# Designing a minibinder for M-phase inducer phosphatase

Our target is M-phase inducer phosphatase from Thelonectria olida.

Target sequence: MPDKAETHDPILPHFTKPNEIIPRITKETLVGVLNGSYGTLFSQIRIIDCRFQHEYNGGHIDQALNYDDDARLTEWLFGSPEGGATLIFHCEYSVCRAPRIAGVVRDYDRRLNIDCYPNLLYENIYILDGGYRDFFASYPAWCSPRGYIRMADGQYWTTGLRQRLDRLKGRKRSSRSAWSPESNSIPPLRLNNKNIRQRGQETEMELKYGRNCDY

Starting binder: SELEEMADRVHQRISQLTFSVIEQLAKSLAERSEDEPIEEAERRDRKDARLIRLLSRLAKLDAEAQKNPSEERYQLLDKIADRIEEVLNQ

Co-folded model of the target and the binder:
């Protein structure tokens, strides 16, 4: 019996898509979570809306928290962990942003708990299938405000660009402040040499295993 | 209906491409360096400007398609999306 990182939360009804590791729940299952059908059986449930702030402000699922950036989310989840929480990730369609961020969270959890394998701090994680668009179409009463703004909205997409830029610049400042003399980084700005390879391009074996994951 | 299915597919495509453009532009702006050769900076700036123009046009045409849906409007959106995809891959 794990006694530290494992949650006592029940496993939600779920399914998996081909080539995805993180299970998905339906919008009906999420409504059951929100309306208390799973009530006192869960220690804590956290709904993570991976969309940009303008999307979240235009309408979001009740109780959802907005985290568009994996670094900020991992800082929060692992900086003062409660353990045993169930995490439900979604974005606009739950095709790209949420699966990527959920994957980063799971990978970070695995690395942090490598000595306790297979135990995890957040063992029960899910993706809301269909994302906010599909959920709002069926269950607008569970959204606040009752609205849906697309990421690509002509009025707001540049706001998304600004937000993403700010996140990336914040990482550069943080990385500089944590720089170590032993770090064997090639000077970042003067050399474009063959010793540095972009991820997913490094070996000519191209390692058939990683071809699908390069994108 | 066929039109609704077309709209759903096109809107999801637009969302994915818009995110890809945002990532490209944000990385380009965040990684800008004064040590960069001027020819490489100009090439990147031309690519970025092209992406901004295409995305702005896409957003405008998408708003028109939402007001007055038609197969021809969604086909036009697909063509602009094709061009964005081409530029992203350059």
């Amino acid at each position: 019996m794990p006694d530290k990182a494992e949650t006592h939360d029940p496993i939600l009804p779920h399914f998996t898509k081909p080539n995805e590791i993180i299970p998905r729940i339906t919008k009906e299952t999420l409504v059951g979570v929100l309306n208390g059908s799973y009530g006192t059986l869960f220690s804590q449930i956290r709904i993570i809306d991976c969309r940009f702030q303008h999307e979240y402000n235009g309408g979001h699922i009740d109780q959802a928290l907005n985290y568009d950036d994996d670094a900020r989310l991992t800082e929060w989840l692992f900086g003062s962990p409660e353990g045993g929480a169930t995490l439900i990730f979604h974005c606009e369609y739950s095709v790209c942003r949420a699966p990527r961020i959920a994957g980063v969270v799971r990978d970070y959890d695995r690395r942090l708990n490598i000595d306790c394998y297979p135990n995890l701090l957040y063992e029960n994680i899910y993706i809301l299938d269909g994302g906010y668009r599909d959920f709002f179409a069926s269950y607008p009463a569970w959204c606040s405000p009752r609205g849906y703004i697309r990421m690509a909205d002509g009025q707001y997409w540049t706001t998304g660009l600004r937000q993403r830029l700010d996140r990336l610049k914040g990482r550069k400042r943080s990385s500089r402040s944590a720089w170590s003399p032993e770090s064997n980084s090639i000077p970042p700005l003067r050399l474009n040499n063959k010793n540095i390879r972009q991820r997913g391009q490094e070996t000519e074996m191209e390692l058939k295993y990683g071809r699908n994951c390069d994108y | 209906s066929e039109l609704e299915e077309m709209a759903d597919r096109v809107h999801q495509r637009i969302s994915q491409l818009t995110f890809s453009v945002i990532e490209q532009l944000a990385k380009s702006l965040a990684e800008r360096s004064e040590d960069e050769p001027i020819e490489e900076a100009e090439r990147r700036d031309r690519k970025d400007a092209r992406l901004i123009r295409l995305l702005s046009r896409l957003a405008k045409l998408d708003a028109e398609a939402q007001k007055n849906p038609s197969e021809e409007r969604y086909q036009l959106l697909d063509k602009i999306a094709d061009r964005i995809e081409e530029v992203l891959n350059q």

Every structure and outcome here is computed by prediction rather than measured.

## The binder's loop and second helix

We begin with S33T and L55F. The binder's S33 sits in a loop with no steady partner, while L55, in helix 2, rests against target W157. Relative to the starting design, these edits are predicted to give an equivalent binder. T33 grazes target R197, and F55 reaches target A152 as well as W157, so an aromatic ring seems tolerated. The starting sequence remains our working design, the one we build on.

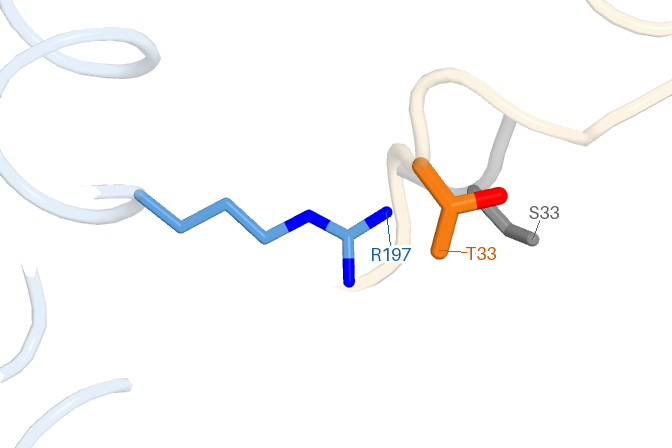
S33T near target R197, with the old binder laid onto the new pose, the old side chain gray, the new one orange and the target blue. The close-ups each come from a single predicted structure, whose polar contacts are dashed; the discussion ignores those that don't recur across predictions.

## Along the first helix

Now take Q12E and F19Y. Q12 lies against target Y93, and F19 nestles among target F52, C96, R97 and M151. This variant is no different from the working design in predicted binding. Both positions keep their partners, and the tyrosine hydroxyl adds a hydrogen bond to target R100, which may only repay the cost of taking it out of water. We keep neither edit.

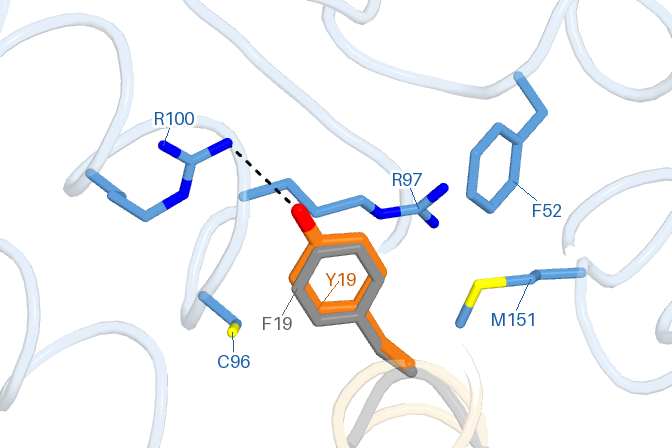
F19Y among target F52, C96, R97, R100 and M151.

Next, Q12I changes the same neighbor of target Y93, while A30E replaces an alanine that touches target L168 and makes a backbone hydrogen bond to K172. Introducing them sharply lowers predicted affinity, so we drop both. I12 still meets Y93, but E30 lies against K172 without the hydrogen bond, and binder positions 22, 23 and 26 lose contacts. Perhaps the larger side chain unseats this end of the helix, though either edit could be responsible.

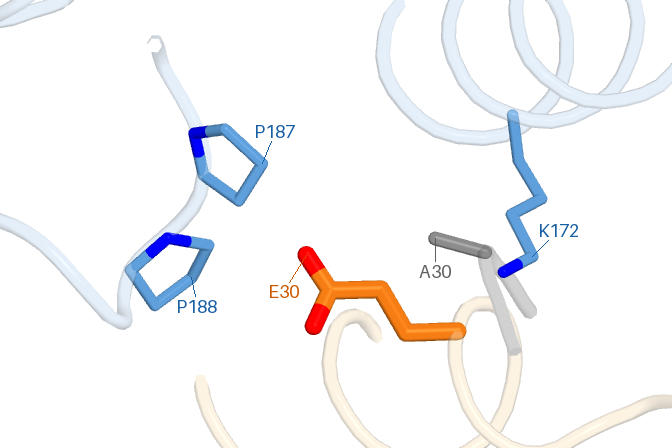
A30E with target K172, P187 and P188, the old binder laid onto the new pose.

Consider A26F with S56M. A26 sits against target R164 and L165, and S56, in helix 2, just brushes target W157. Following these edits, the modelled complex is less stable, and we set them aside. The binder adopts a different pose, with F26 on target W179 and I186 and M56 on target L161 and R162. Plausibly, a ring cannot fit where the alanine sat.

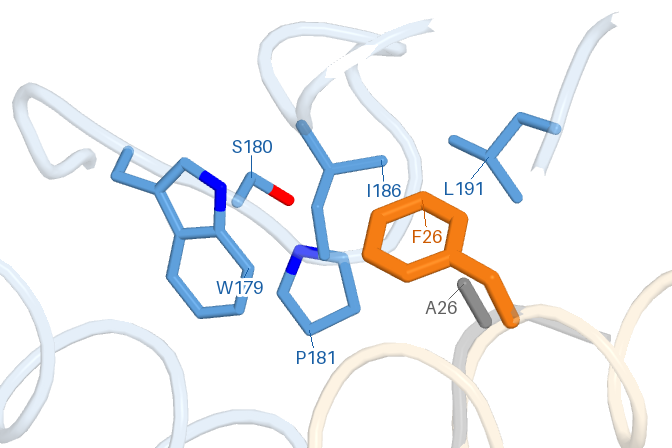
A26F with target W179 and I186, the old binder laid onto the new pose.

F19L removes the ring seated among target F52, C96, R97 and M151, while D35E alters a loop residue with no steady contact. With both in place, predicted binding is far weaker, so the working design stands. L19 keeps R97 and M151 but loses F52 and C96. Since E35 still has no partner, the missing ring is the likelier cause.

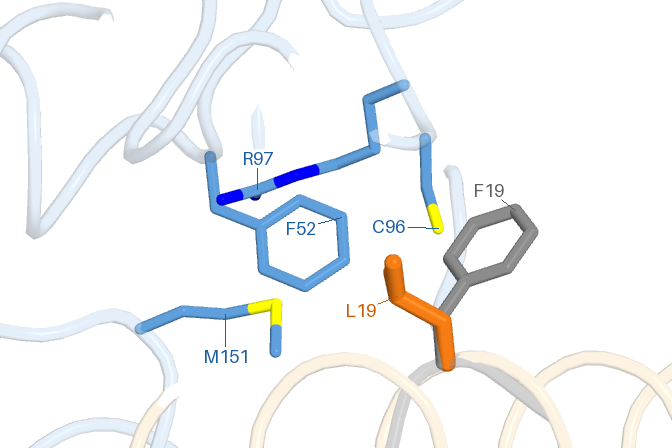
F19L with target F52, C96, R97 and M151, the old binder laid onto the new pose.

We turn to Q12L, beside target Y93, and A26I, beside target R164 and L165. Relative to the working design, they are expected to make a much poorer binder, and neither stays. L12 adds target V95, but I26 loses L165, and the binder's I22 and E23 no longer lie against R164. A branched side chain at 26 may wedge the helix away, although its effect is not isolated.

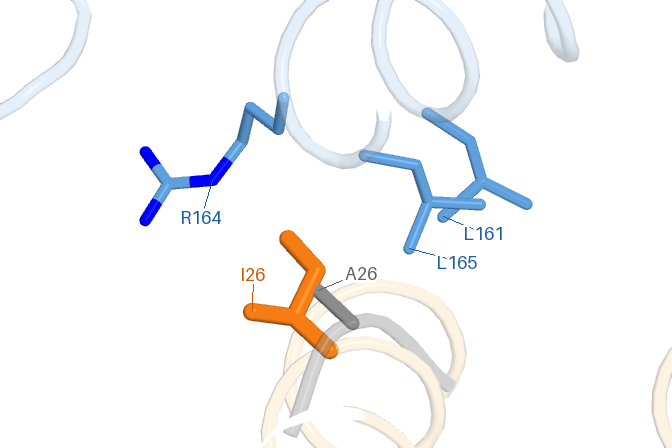
A26I with target L161, R164 and L165, the old binder laid onto the new pose.

What about I22Y with A30W? I22 fits among target F52, G160, L161 and R164, while A30 meets target L168 and K172. This variant is predicted to be a far weaker binder, so we discard it. Y22 retains only F52 and L161, W30 keeps just the backbone hydrogen bond, and the binder's A26 loses both partners. Together, these rings probably prevent a close approach.

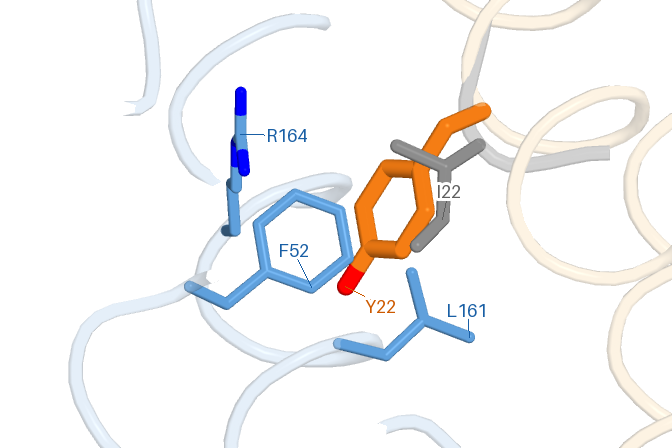
I22Y with target F52, L161 and R164, the old binder laid onto the new pose.

I22K edits that same isoleucine, and L29V shortens a leucine touching target L165. Introducing the pair greatly lowers predicted affinity, and we keep neither. The binder cannot be placed reliably, so we have no new contacts to interpret. Burying a charge near target F52, L161 and the positive R164 could be costly, but that is conjecture.

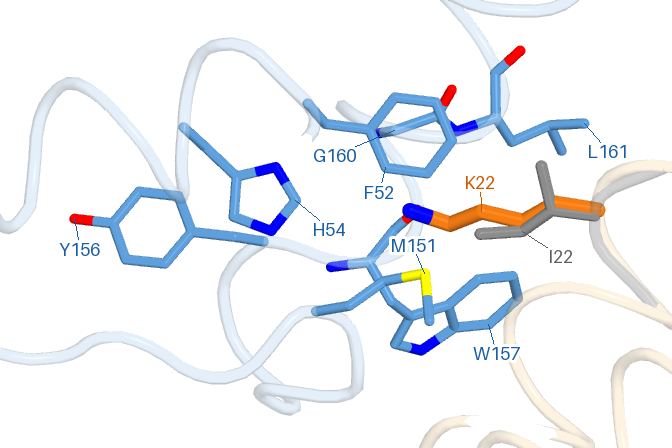
I22K laid onto the earlier design's pose, near target F52, M151, G160 and L161.

Now we try Q12K, next to target Y93, and F19W, in the pocket of target F52, C96, R97 and M151. Following these edits, the complex is predicted to be more stable, and this becomes our working design. K12 stays on Y93, while W19 trades C96 for target R164. As the pose shifts, binder D8 gains a salt bridge to target R133, and binder Q16 reaches target Y215. The broader indole may fill the pocket better, but we cannot divide the credit between the edits.

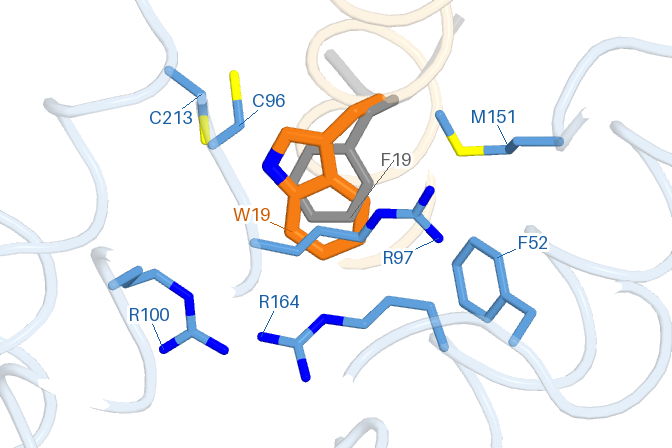
F19W surrounded by target F52, C96, R97, M151 and R164.

## Around target Y93, R150 and W157

The next design carries H11L and L55V. H11 currently leans on target R150, and L55 on target W157. With these edits in place, computed binding is much weaker, so both are dropped. The replacements keep those partners, and binder Q16 loses target Y215, which hardly explains so large a fall. Possibly leucine suits the charged R150 less well than histidine does.

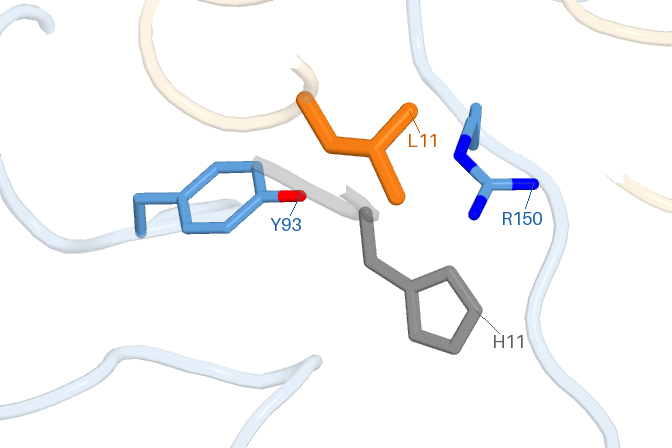
H11L beside target Y93 and R150.

Then come Q16V and L55Q. Q16 touches target C96 and Y215, and L55 again starts on target W157. Relative to the working design, these edits make a better binder in the prediction, and we carry both forward. V16 settles against target V95 and C96, while Q55 holds on to W157. Elsewhere, binder I22 gains target M151, and binder Q66 gains target R150. Valine plausibly suits that small nonpolar patch, though Q55 may contribute too.

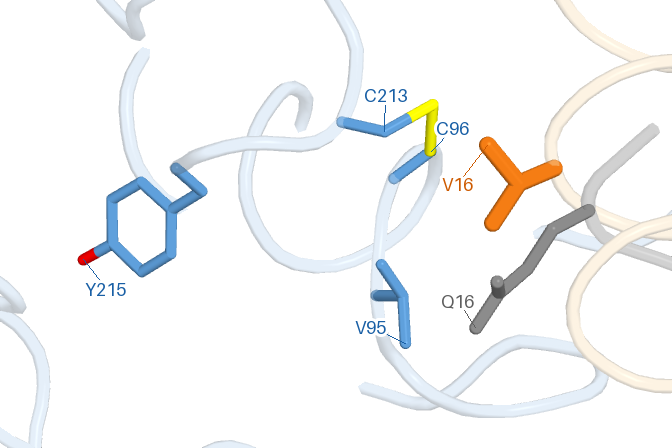
Q16V with target V95, C96, C213 and Y215.

S28W changes a helix 1 residue with no steady partner, and D62N changes the helix 2 aspartate that forms a salt bridge with target R150. This variant is a weaker binder by prediction, and we leave it. W28 finds no lasting contact. N62 hydrogen bonds to target D153 instead, and binder H11 loses its hydrogen bond to R150. Removing the negative charge probably loosens the network around that arginine.

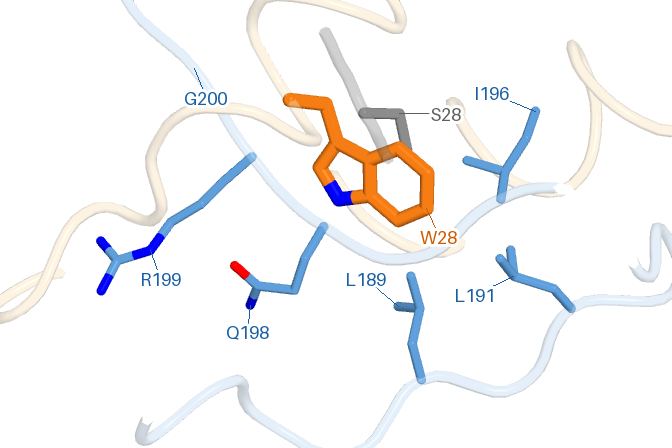
S28W with target L189, L191, I196 and R199.

Next are S15N and A59S. S15 hydrogen bonds to target E92 and touches Y93, while A59, in helix 2, skims target A152, G154 and W157. Introducing them leaves predicted affinity about level, so the working design stays. N15 reproduces serine's contacts, and S59 hydrogen bonds to the A152 backbone. Binder V16 loses target V95, which may offset any gain.

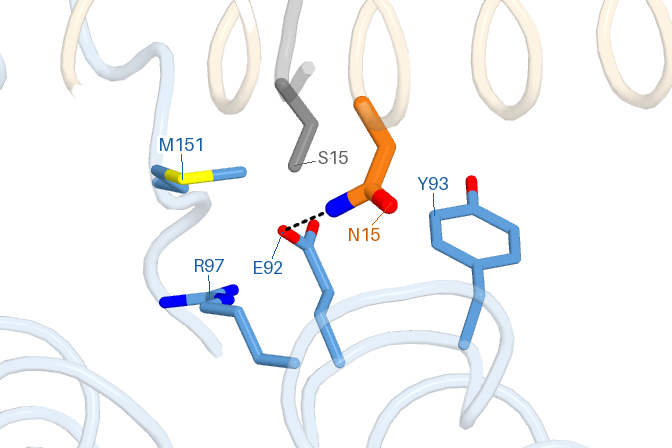
S15N with target E92, Y93, R97 and M151.

S15N returns beside target E92 and Y93, now with H11D, which replaces a histidine that touches and hydrogen bonds to target R150. Following these edits, the modelled complex is about equally stable, and we adopt neither. N15 again preserves its contacts, while D11 forms a salt bridge with R150. One polar interaction apparently substitutes for another.

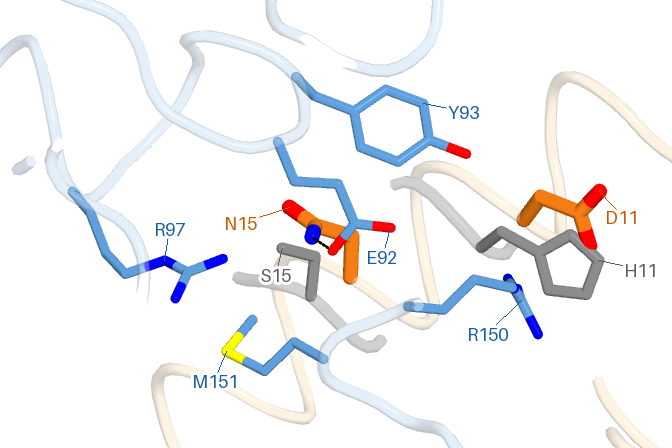
S15N and H11D with target E92, Y93 and R150.

## The edge near target L161

L25T shrinks a helix 1 leucine resting on target L161, and R44Y changes a helix 2 residue with no steady contact. With both in place, predicted binding is about the same, and the working design is unchanged. T25 still reaches L161 and Y44 remains unengaged, suggesting that this edge does not need leucine's full bulk.

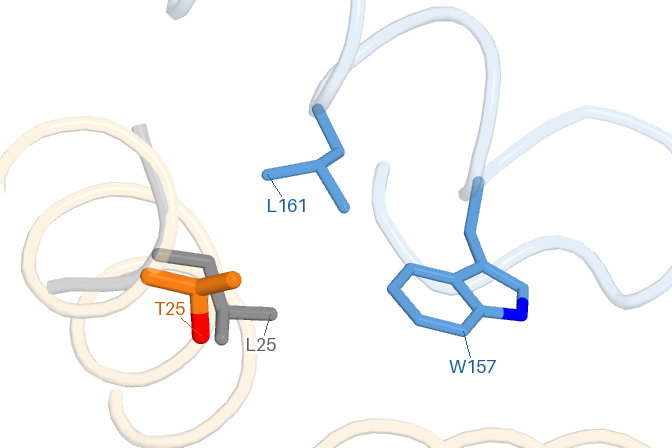
L25T beside target W157 and L161.

## The whole interface

Our best design carries Q12K, Q16V, F19W and L55Q. Its interface is confidently modelled, and it is predicted to bind better than the start.

Final binder: SELEEMADRVHKRISVLTWSVIEQLAKSLAERSEDEPIEEAERRDRKDARLIRLQSRLAKLDAEAQKNPSEERYQLLDKIADRIEEVLNQ

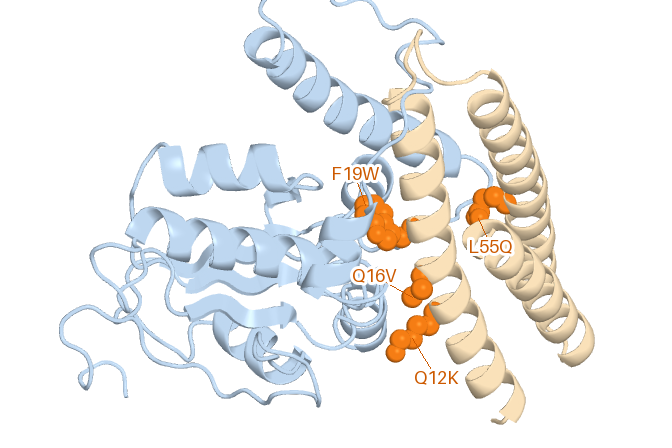
The final complex, with the target pale blue, the binder pale orange and the side chains changed from the start as orange spheres.

So what does this target want? The predictions favor a binder whose first helix carries most of the interface. They favor a large aromatic at 19 against target F52, R97 and M151, isoleucine at 22 beside target L161, and alanines at 26 and 30, where the helix seems to need a close approach. The best design also places a small nonpolar valine at 16 against target V95 and C96, lysine at 12 on target Y93, and glutamine at 55 on target W157, though each arrived with a companion edit.

Around that core, the predictions favor polar partners: serine or asparagine at 15 for target E92, and histidine or aspartate at 11, plus aspartate at 62, for target R150.

Remembering that the edits come in pairs, they argue against losing the ring at 19, placing tyrosine or lysine at 22, adding bulk at 26 or 30, putting aliphatic residues at 11 or 12, and neutralizing 62.